Shaping a nanobody against a polymerase beta nucleotidyltransferase domain

The target is a polymerase beta nucleotidyltransferase domain-containing protein from Bacteroidota, or possibly one domain of it.

Target sequence: MKLTLEQIDQIKIFFSDKPVKKVYLFGSYARGEANENSDVDLLIDWDYSRIIGLDYVFWWEEIKELLHKDVDFVSLKYVSPLIENYVNEDKILIYEA

The binder is a 123-residue nanobody that starts as: QVQLQESGGGLVQPGGSLRLSCAASGFSSDYYIDNWVRQAPGEGREWVSSIDNGDGSTYYADSVKGRFTIARDNVKNTLYLLMDSLKSDDTAVYYCARKDIDVGGSGKETMSWGQGTQVTVSS

Structure prediction before any mutation:
Amino acid sequence: MKLTLEQIDQIKIFFSDKPVKKVYLFGSYARGEANENSDVDLLIDWDYSRIIGLDYVFWWEEIKELLHKDVDFVSLKYVSPLIENYVNEDKILIYEA
Amino acid sequence: QVQLQESGGGLVQPGGSLRLSCAASGFSSDYYIDNWVRQAPGEGREWVSSIDNGDGSTYYADSVKGRFTIARDNVKNTLYLLMDSLKSDDTAVYYCARKDIDVGGSGKETMSWGQGTQVTVSS
């Protein structure tokens, strides 16, 4: 299964007021191989120049409630080059600031 | 996975002081950011303070600046919140939370929460 157009739009709106440069979908939802229990895997290029407050502590619960799915945040800055190569095979750009 | 447990809450008079503790156990990444969050009765959760374990930088909500101090004891693997000049508005359940980041590996960010400790400031 894939994310619906509505779910993708919800993700875009969620990140529109967050300090991000880009957000990519990857993993089983990006490959169309997900089931109802699959996590939504997001690769995030955070904009560290705009991180002023620390409201991020709430964002996991907020996006989980929004999508009714577990969501994994993966930081582009901190992923190893080897793992980044695997993620790059699937990734789909879903939001760009 | 890290487990977090708060303690040190209690009843205090306005102008008083408390020290909250958050003991961490289990597996955690080498890089994390520790946080204090509070929730007053009938209200949403409010971020209070954070400390970056990488560079030691500390951050405070405007409502607590100059009154609260966040600190870590790496030997005891314990996070503290030193609260001075307490006001009735500080009455809340206080939670610790840790954002673990798998640096140089998966890059995955994980948020873990404690169960909370009650602070009551009698007016």

The target's site spans a largely hydrophobic loop and helix from Gly53 to Trp60, strand residues Trp46 and Asp72 to Ser75, and a stretch around Tyr78 and Ser80. Numbering runs sequentially along each chain, without an antibody scheme. Mutations are always in the binder, whose variable loops are CDR1, CDR2 and CDR3. None of these binders has been made or tested; all structures and outcomes are computed.

Would a variant with Asn35→Gln, Ile101→Leu, Gly104→Ser and Gly107→Arg outcompete the starting design? In CDR1, Asn35 hydrogen-bonds to target Tyr56 and touches Val57. In CDR3, Ile101 rests on target Tyr78, while Gly104 and Gly107 form backbone hydrogen bonds with target Tyr78 and Ser75. No, it is predicted to lose badly, so the start remains the working design. No reliable bound arrangement emerges, and no one mutation can be blamed.

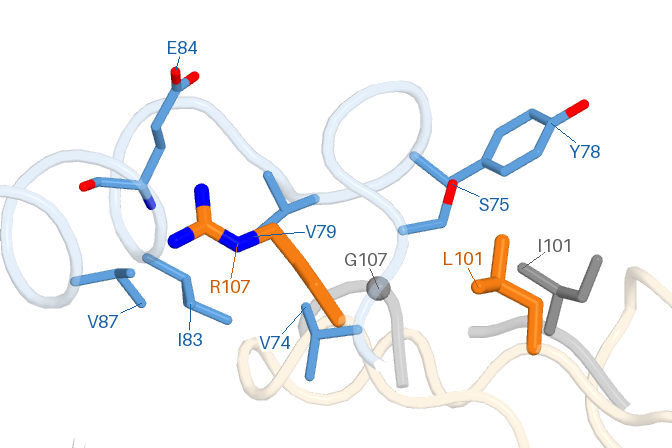
Gly107→Arg and Ile101→Leu are overlaid on the earlier pose near target Ser75 and Tyr78, with old side chains gray, new ones orange and target residues blue. Each close-up shows one of several predicted models, with close polar atoms joined by dashes; the text counts only contacts that most of the models share.

Does Glu109→Asp strengthen the binder's hold? This CDR3 glutamate hydrogen-bonds to target Trp46, lies against Trp60, Phe73 and Ser75, and pairs with the backbone of Phe73. No, predicted binding gets much weaker, and the binder cannot be placed with confidence. Aspartate keeps the charge but is one carbon shorter, which suggests that reach matters here.

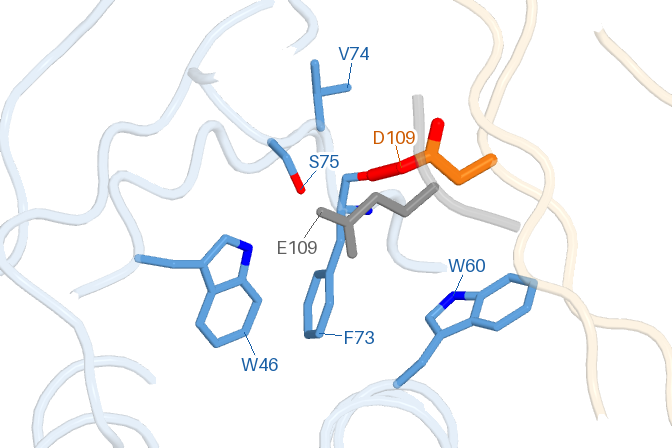
Glu109→Asp is shown with target Trp46, Trp60, Phe73 and Ser75.

Is a variant with Ile33→Val, Ser50→Gly, Ile101→Thr and Gly105→Ala a weaker or stronger partner? Ile33 in CDR1 and Ser50 in CDR2 graze target Tyr56, Ile101 meets target Tyr78, and Gly105 in CDR3 bonds to the backbone of target Ser80. Stronger, the prediction suggests, and all four mutations enter the working design. Val33, Thr101 and Ala105 keep their predecessors' contacts, while Gly50 has no lasting one. Binder Tyr31 leaves target Tyr78, and binder Asn35 and Glu109 lose their hydrogen bonds to target Tyr56 and Trp46. These contacts do not explain the gain, and no single mutation can take the credit.

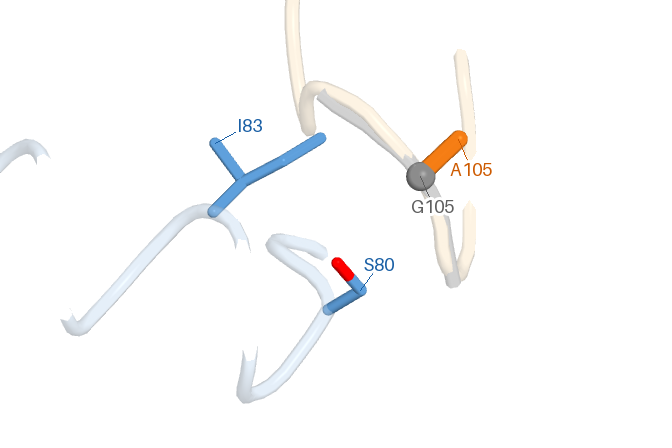
Gly105→Ala is shown beside target Ser80 and Ile83.

Would the Thr110→Asp variant outcompete the working design? Thr110, in CDR3, only brushes target Trp60. No, it is expected to lose heavily, with no dependable binding pose. So light a contact explains little, though an added negative charge beside binder Glu109 may unsettle the loop.

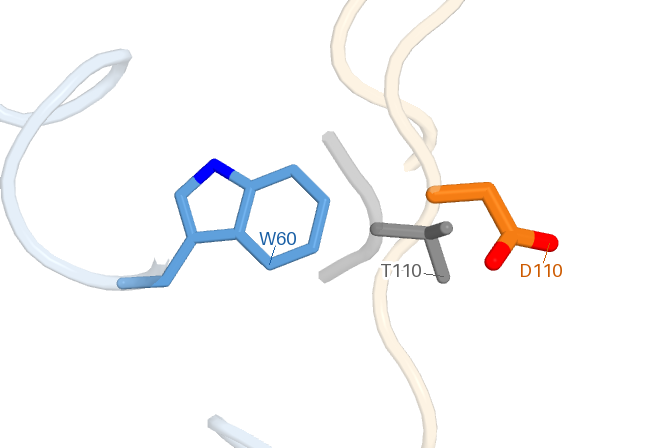
Thr110→Asp is shown beside target Trp60.

Does Gly107→Leu tighten the hold on the target? Gly107 pairs its backbone with that of target Ser75. No, computed binding drops sharply, and no convincing complex forms. Glycine needs little room and adopts backbone angles that other residues resist, and either property could help the loop lie against this strand.

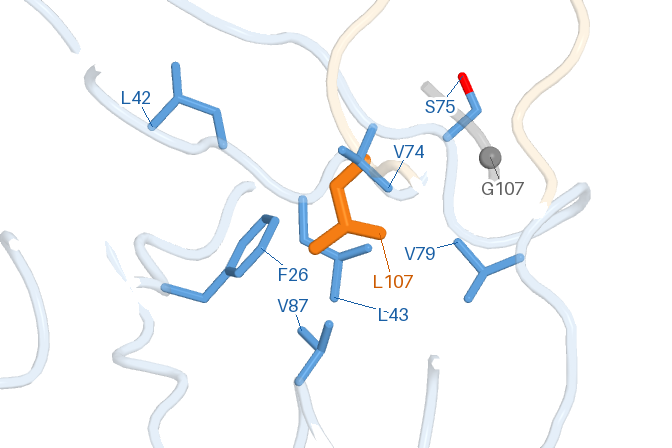
Gly107→Leu is overlaid on the earlier pose near target Val74, Ser75 and Val79.

Is a variant with Lys99→Val, Gly104→Tyr, Ser106→Val and Lys108→Leu, all in CDR3, a weaker or stronger partner? Lys99 lies against target Tyr56 and Trp60, and Gly104 bonds to target Tyr78. Ser106 skims target Val74, Val79 and Ile83, and Lys108 forms a salt bridge with target Asp72. Far weaker, by prediction, with no trustworthy pose. Removing the salt bridge or crowding a glycine position could each contribute.

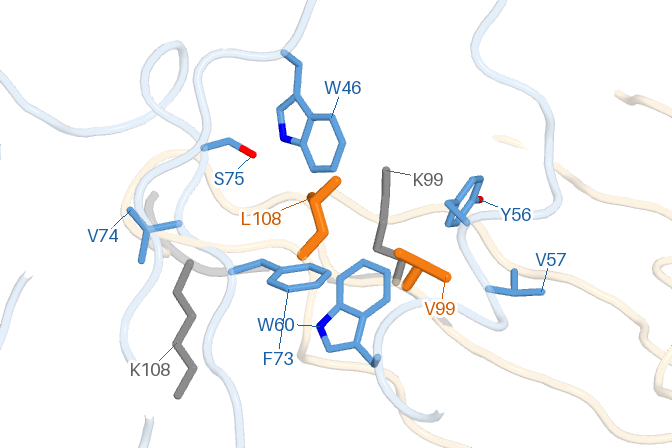
Lys108→Leu and Lys99→Val are overlaid on the earlier pose near target Tyr56, Trp60 and Phe73.

Would the Lys99→Phe variant beat the working design to the target? The lysine lies against the rings of target Tyr56 and Trp60. No, it is predicted to fall far behind. Phe99 keeps only the Tyr56 contact, and binder Glu109 stops packing against target Trp60. A rigid ring probably fits this space less well than a slender, flexible chain.

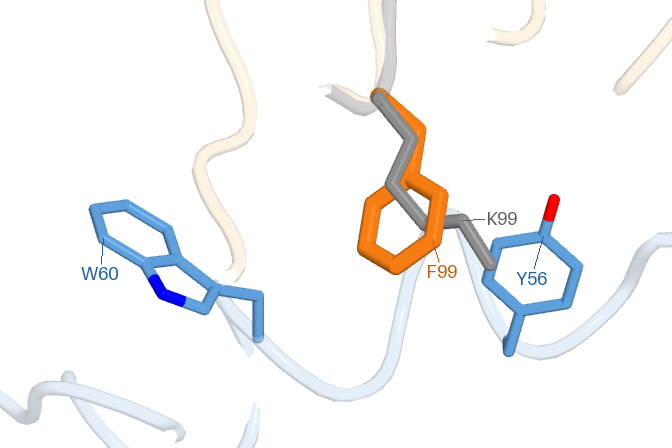
Lys99→Phe is shown with target Tyr56 and Trp60.

Do Val103→Tyr, Gly104→Ser, Ser106→Thr and Met111→Ile in CDR3 strengthen the binder's grip? Val103 and Gly104 engage target Tyr78, Ser106 grazes target Val74, Val79 and Ile83, and Met111 rests on target Val57 and Trp60. No, modelled binding is much weaker, and the binder's placement is uncertain. Branched isoleucine may fit the helix less well than pliable methionine, but the other mutations could equally be responsible.

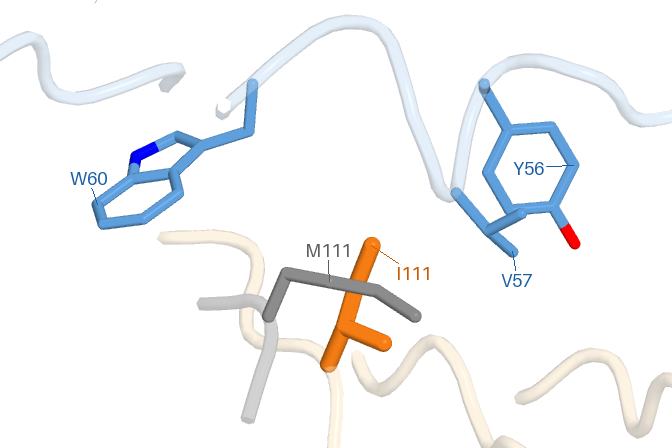
Met111→Ile is shown with target Tyr56, Val57 and Trp60.

Is a variant with Asn35→Gln, Ala105→Gly, Ser106→Thr and Gly107→Pro a weaker or stronger partner? Asn35 touches target Val57, Ser106 makes only glancing contacts, and Ala105 and Gly107 bond to the target backbone at Ser80 and Ser75. Much weaker, it appears from the prediction, which gives no firm pose. Proline restricts the backbone and lacks an amide hydrogen to donate, making it a plausible but unproven cause.

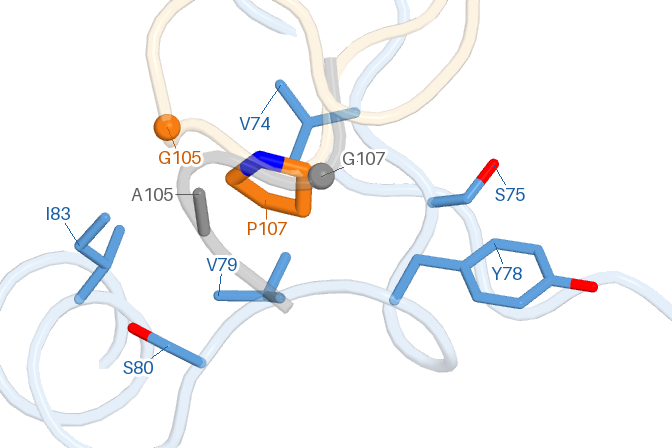
Gly107→Pro and Ala105→Gly are overlaid on the earlier pose near target Ser75 and Ser80.

Would a variant with Val33→Lys, Thr101→Ala, Gly104→His and Glu109→Gly outcompete the working design? Val33 brushes target Tyr56, Thr101 and Gly104 meet target Tyr78, and Glu109 hydrogen-bonds with target Trp60, Phe73 and Ser75. No, it is expected to lose by a wide margin, and its contacts cannot be reliably assigned. Losing the glutamate side chain is a likely contributor, since merely shortening it is costly.

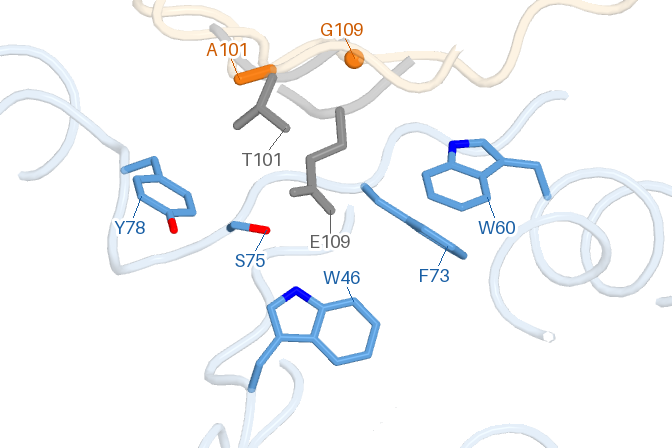
Glu109→Gly and Thr101→Ala are overlaid on the earlier pose near target Trp60, Ser75 and Tyr78.

Does Tyr59→Val strengthen the binder's hold? This CDR2 tyrosine leans on target Leu54. No, predicted binding stays roughly where it was, and the working design keeps tyrosine. Val59 makes no persistent contact with the target, so the tyrosine's packing probably adds little.

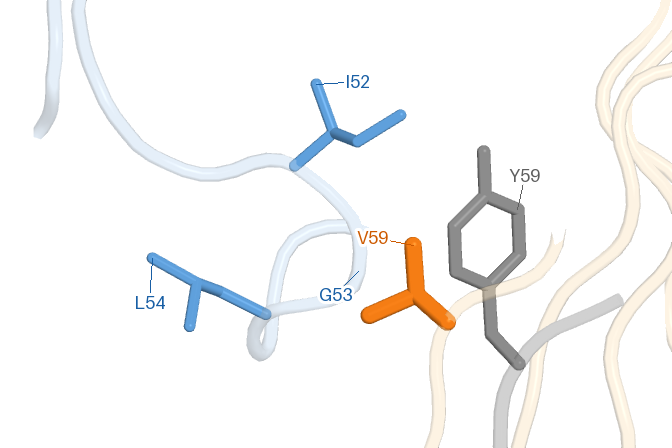
Tyr59→Val is shown with target Ile52, Gly53 and Leu54.

Is the Lys99→Ile variant a weaker or stronger partner? Lys99 sits against target Tyr56 and Trp60. Far weaker, according to the prediction. Ile99 keeps both contacts and adds target Val57, while binder Trp47 reaches target Gly53. Binder Glu109 gains a hydrogen bond to target Trp46 but loses those to Trp60 and the Ser75 side chain. As phenylalanine also disturbs Glu109, lysine's shape or positive charge may help position that glutamate.

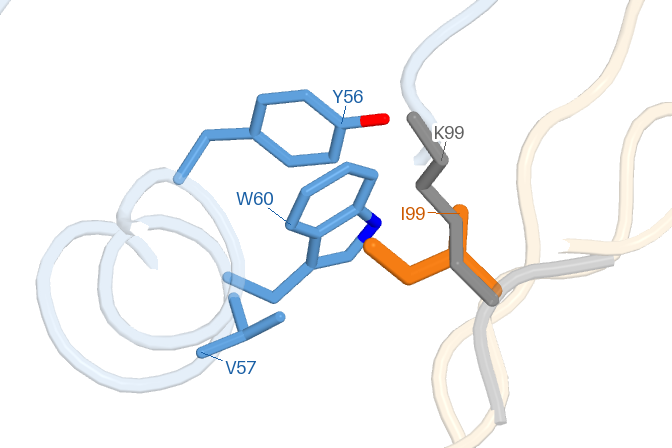
Lys99→Ile is shown with target Tyr56, Val57 and Trp60.

Would Gly104→Ser alone outcompete the working design? Gly104 shares a backbone hydrogen bond with target Tyr78. No, it is predicted to lose. Ser104 gives up that bond and only grazes target Ser80. New hydrogen bonds from binder Ala105 and Glu109 to target Ser80 and Trp46 do not compensate. Glycine probably permits the bend that brings the loop to Tyr78.

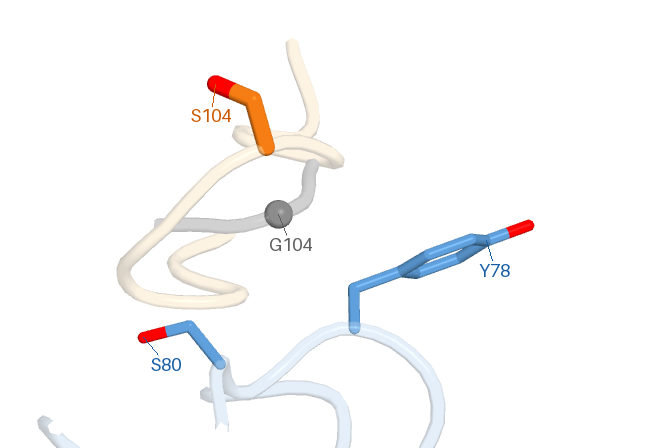
Gly104→Ser is shown beside target Tyr78 and Ser80.

Do Val33→Leu, Asn35→Val, Ser106→Gly and Gly107→Met improve the hold on the target? Val33 and Ser106 touch it lightly, Asn35 meets target Val57, and Gly107 bonds to target Ser75. No, computed binding gets weaker. Leu33, Val35 and Met107 settle against target Tyr56, Leu54 and Tyr78 respectively, Gly106 stays peripheral, and binder Trp47 gains target Gly53 and Asp55. However, the backbone bonds to target Ser75, Tyr78 and Ser80 disappear, as does binder Glu109's packing against Ser75. Added packing seems a poor trade for backbone pairing.

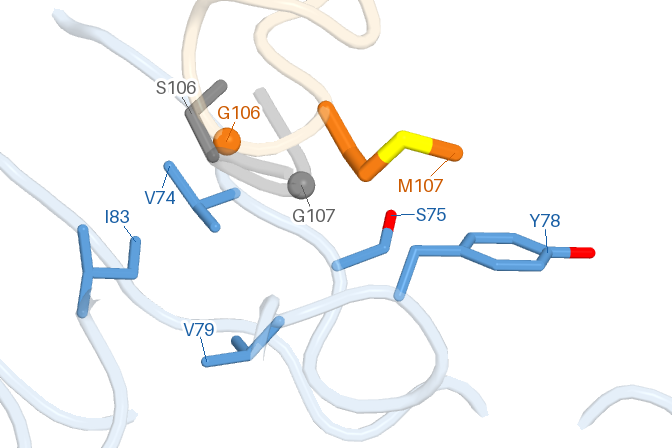
Gly107→Met and Ser106→Gly are shown with target Val74, Ser75, Tyr78 and Ile83.

Is a variant with Gly50→Ser, Lys99→Arg, Thr101→Ile and Ala105→Gly a weaker or stronger partner? Gly50 has no stable contact, Lys99 meets target Tyr56 and Trp60, and Thr101 and Ala105 engage target Tyr78 and Ser80. Weaker, the prediction indicates. Ser50 brushes target Gly53, Ile101 and Gly105 preserve the old contacts, and Arg99 retains only target Tyr56. Binder Glu109 trades its hydrogen bond to target Trp60 for one to Trp46 and packing against Phe73. Arginine may be an imperfect substitute for lysine, but the other mutations undo much of an earlier favorable set.

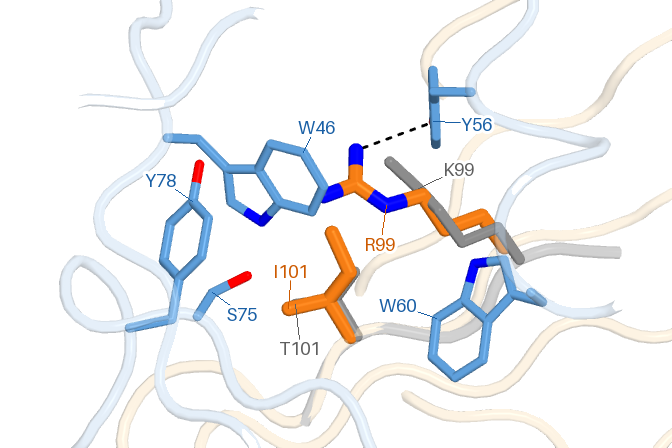
Lys99→Arg and Thr101→Ile are shown with target Tyr56, Trp60 and Tyr78.

Would a variant with Tyr59→His, Gly104→Ile, Gly107→Lys and Glu109→Lys outcompete the working design? Tyr59 touches target Leu54, the glycines bond to target Tyr78 and Ser75, and Glu109 engages target Trp60, Phe73 and Ser75. No, it is predicted to trail far behind, without a credible pose. Enlarging both glycines while reversing the glutamate's charge probably disrupts CDR3, though the effects cannot be separated.

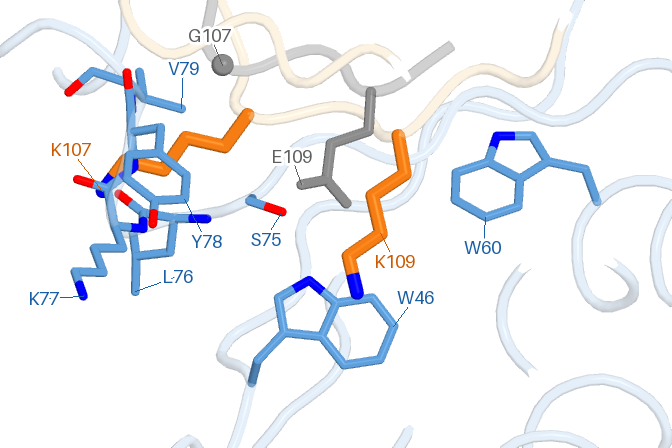
Glu109→Lys and Gly107→Lys are overlaid on the earlier pose near target Trp46, Trp60 and Ser75.

Do Asn35→Asp, Lys99→Ile, Ser106→Arg and Gly107→Asn strengthen the binder's grip? Asn35 and Lys99 rest on the target helix, Ser106 skims target Val74, Val79 and Ile83, and Gly107 pairs with target Ser75. No, predicted binding falls steeply, and no clear bound arrangement emerges. Lys99→Ile is damaging alone, and replacing Gly107 may compound it.

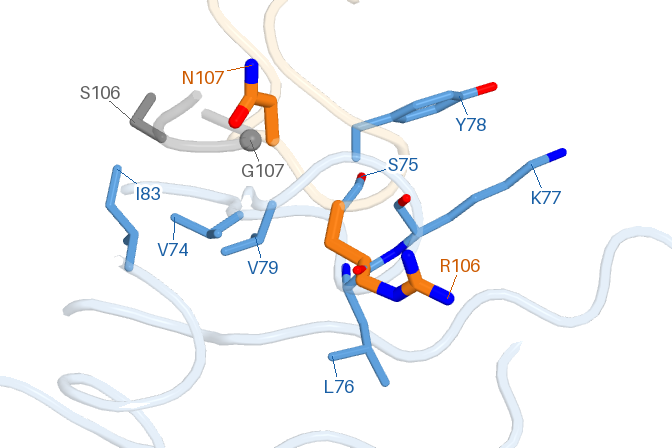
Ser106→Arg and Gly107→Asn are overlaid on the earlier pose near target Ser75, Val79 and Ile83.

Is the Asn35→Ile variant a weaker or stronger partner? In the working design, Asn35 touches target Val57 but makes no hydrogen bond across the interface. Much stronger, by prediction, and this variant becomes the working design. Ile35 nestles against target Leu54, Tyr56 and Val57. In the binder's framework, Val37 gains target Val57, while Trp47 meets target Gly53 and hydrogen-bonds to Asp55. A hydrophobic side chain probably suits this oily patch better than an amide, which is costly to bury without a bonding partner.

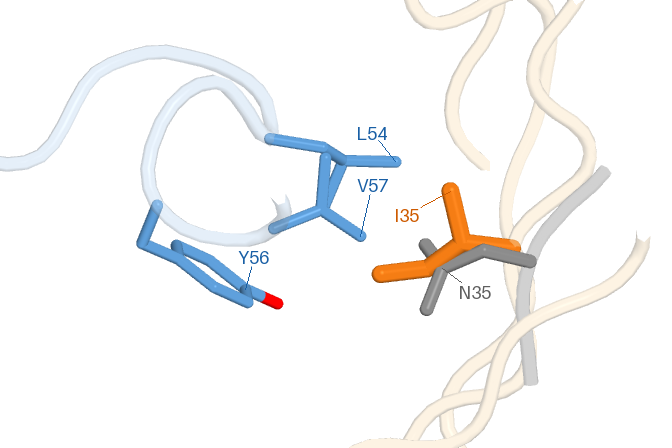
Asn35→Ile is shown with target Leu54, Tyr56 and Val57.

Would the Ser106→Thr variant outcompete the working design? Ser106 lightly touches target Val74, Val79 and Ile83. Plausibly not; they are predicted to be evenly matched, and serine stays. Thr106 grazes the same residues, so its extra methyl group seems to add little.

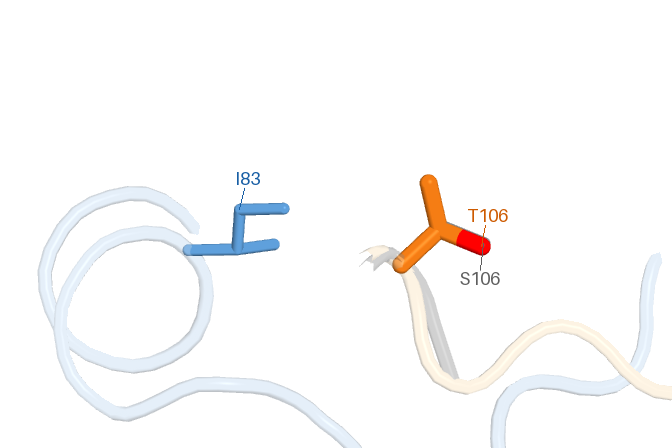
Ser106→Thr is shown beside target Ile83.

The best design overall carries Ile33→Val, Asn35→Ile, Ser50→Gly, Ile101→Thr and Gly105→Ala. Its interface is confidently modelled, and it is predicted to bind far better than the start.

Final sequence: QVQLQESGGGLVQPGGSLRLSCAASGFSSDYYVDIWVRQAPGEGREWVSGIDNGDGSTYYADSVKGRFTIARDNVKNTLYLLMDSLKSDDTAVYYCARKDTDVGASGKETMSWGQGTQVTVSS

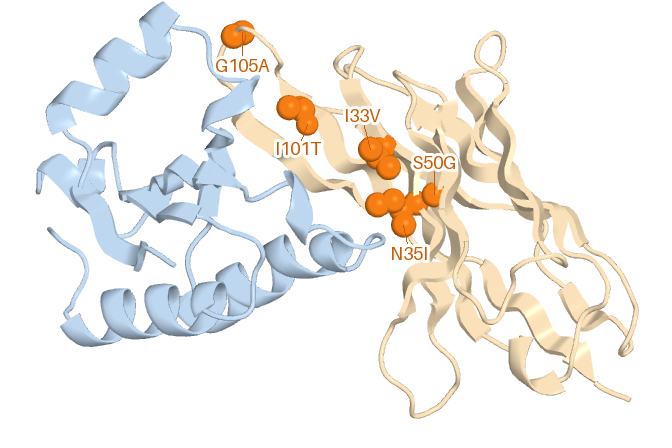
The whole final complex shows the target in pale blue and the binder in pale orange, with side chains that differ from the start as orange spheres.

Against this target, the predictions favor hydrophobic cover for the patch from target Leu54 to Trp60. Isoleucine at binder position 35 gives the clearest gain, alongside binder Val37, Arg45, Trp47, Met111 and Trp113. Glutamine, aspartate and valine at 35 appear only in losing combinations, so their own effects are unknown. Binder Val33, Gly50, Thr101 and Ala105 are favored as a set, while valine at 59 and threonine at 106 make little difference.

In CDR3, the predictions favor a backbone that can pair with target Phe73, Ser75, Tyr78 and Ser80, with glycine at binder positions 104 and 107, lysine at 99 and a full-length glutamate at 109. Binder Thr101 and Val103 cover target Tyr78, and binder Lys108 supplies a salt bridge to target Asp72, though none is varied alone. The changes to avoid are adding side chains at those glycines, making position 99 hydrophobic, shortening Glu109 and placing aspartate at 110, as well as gaining packing at the expense of the loop's backbone hydrogen bonds.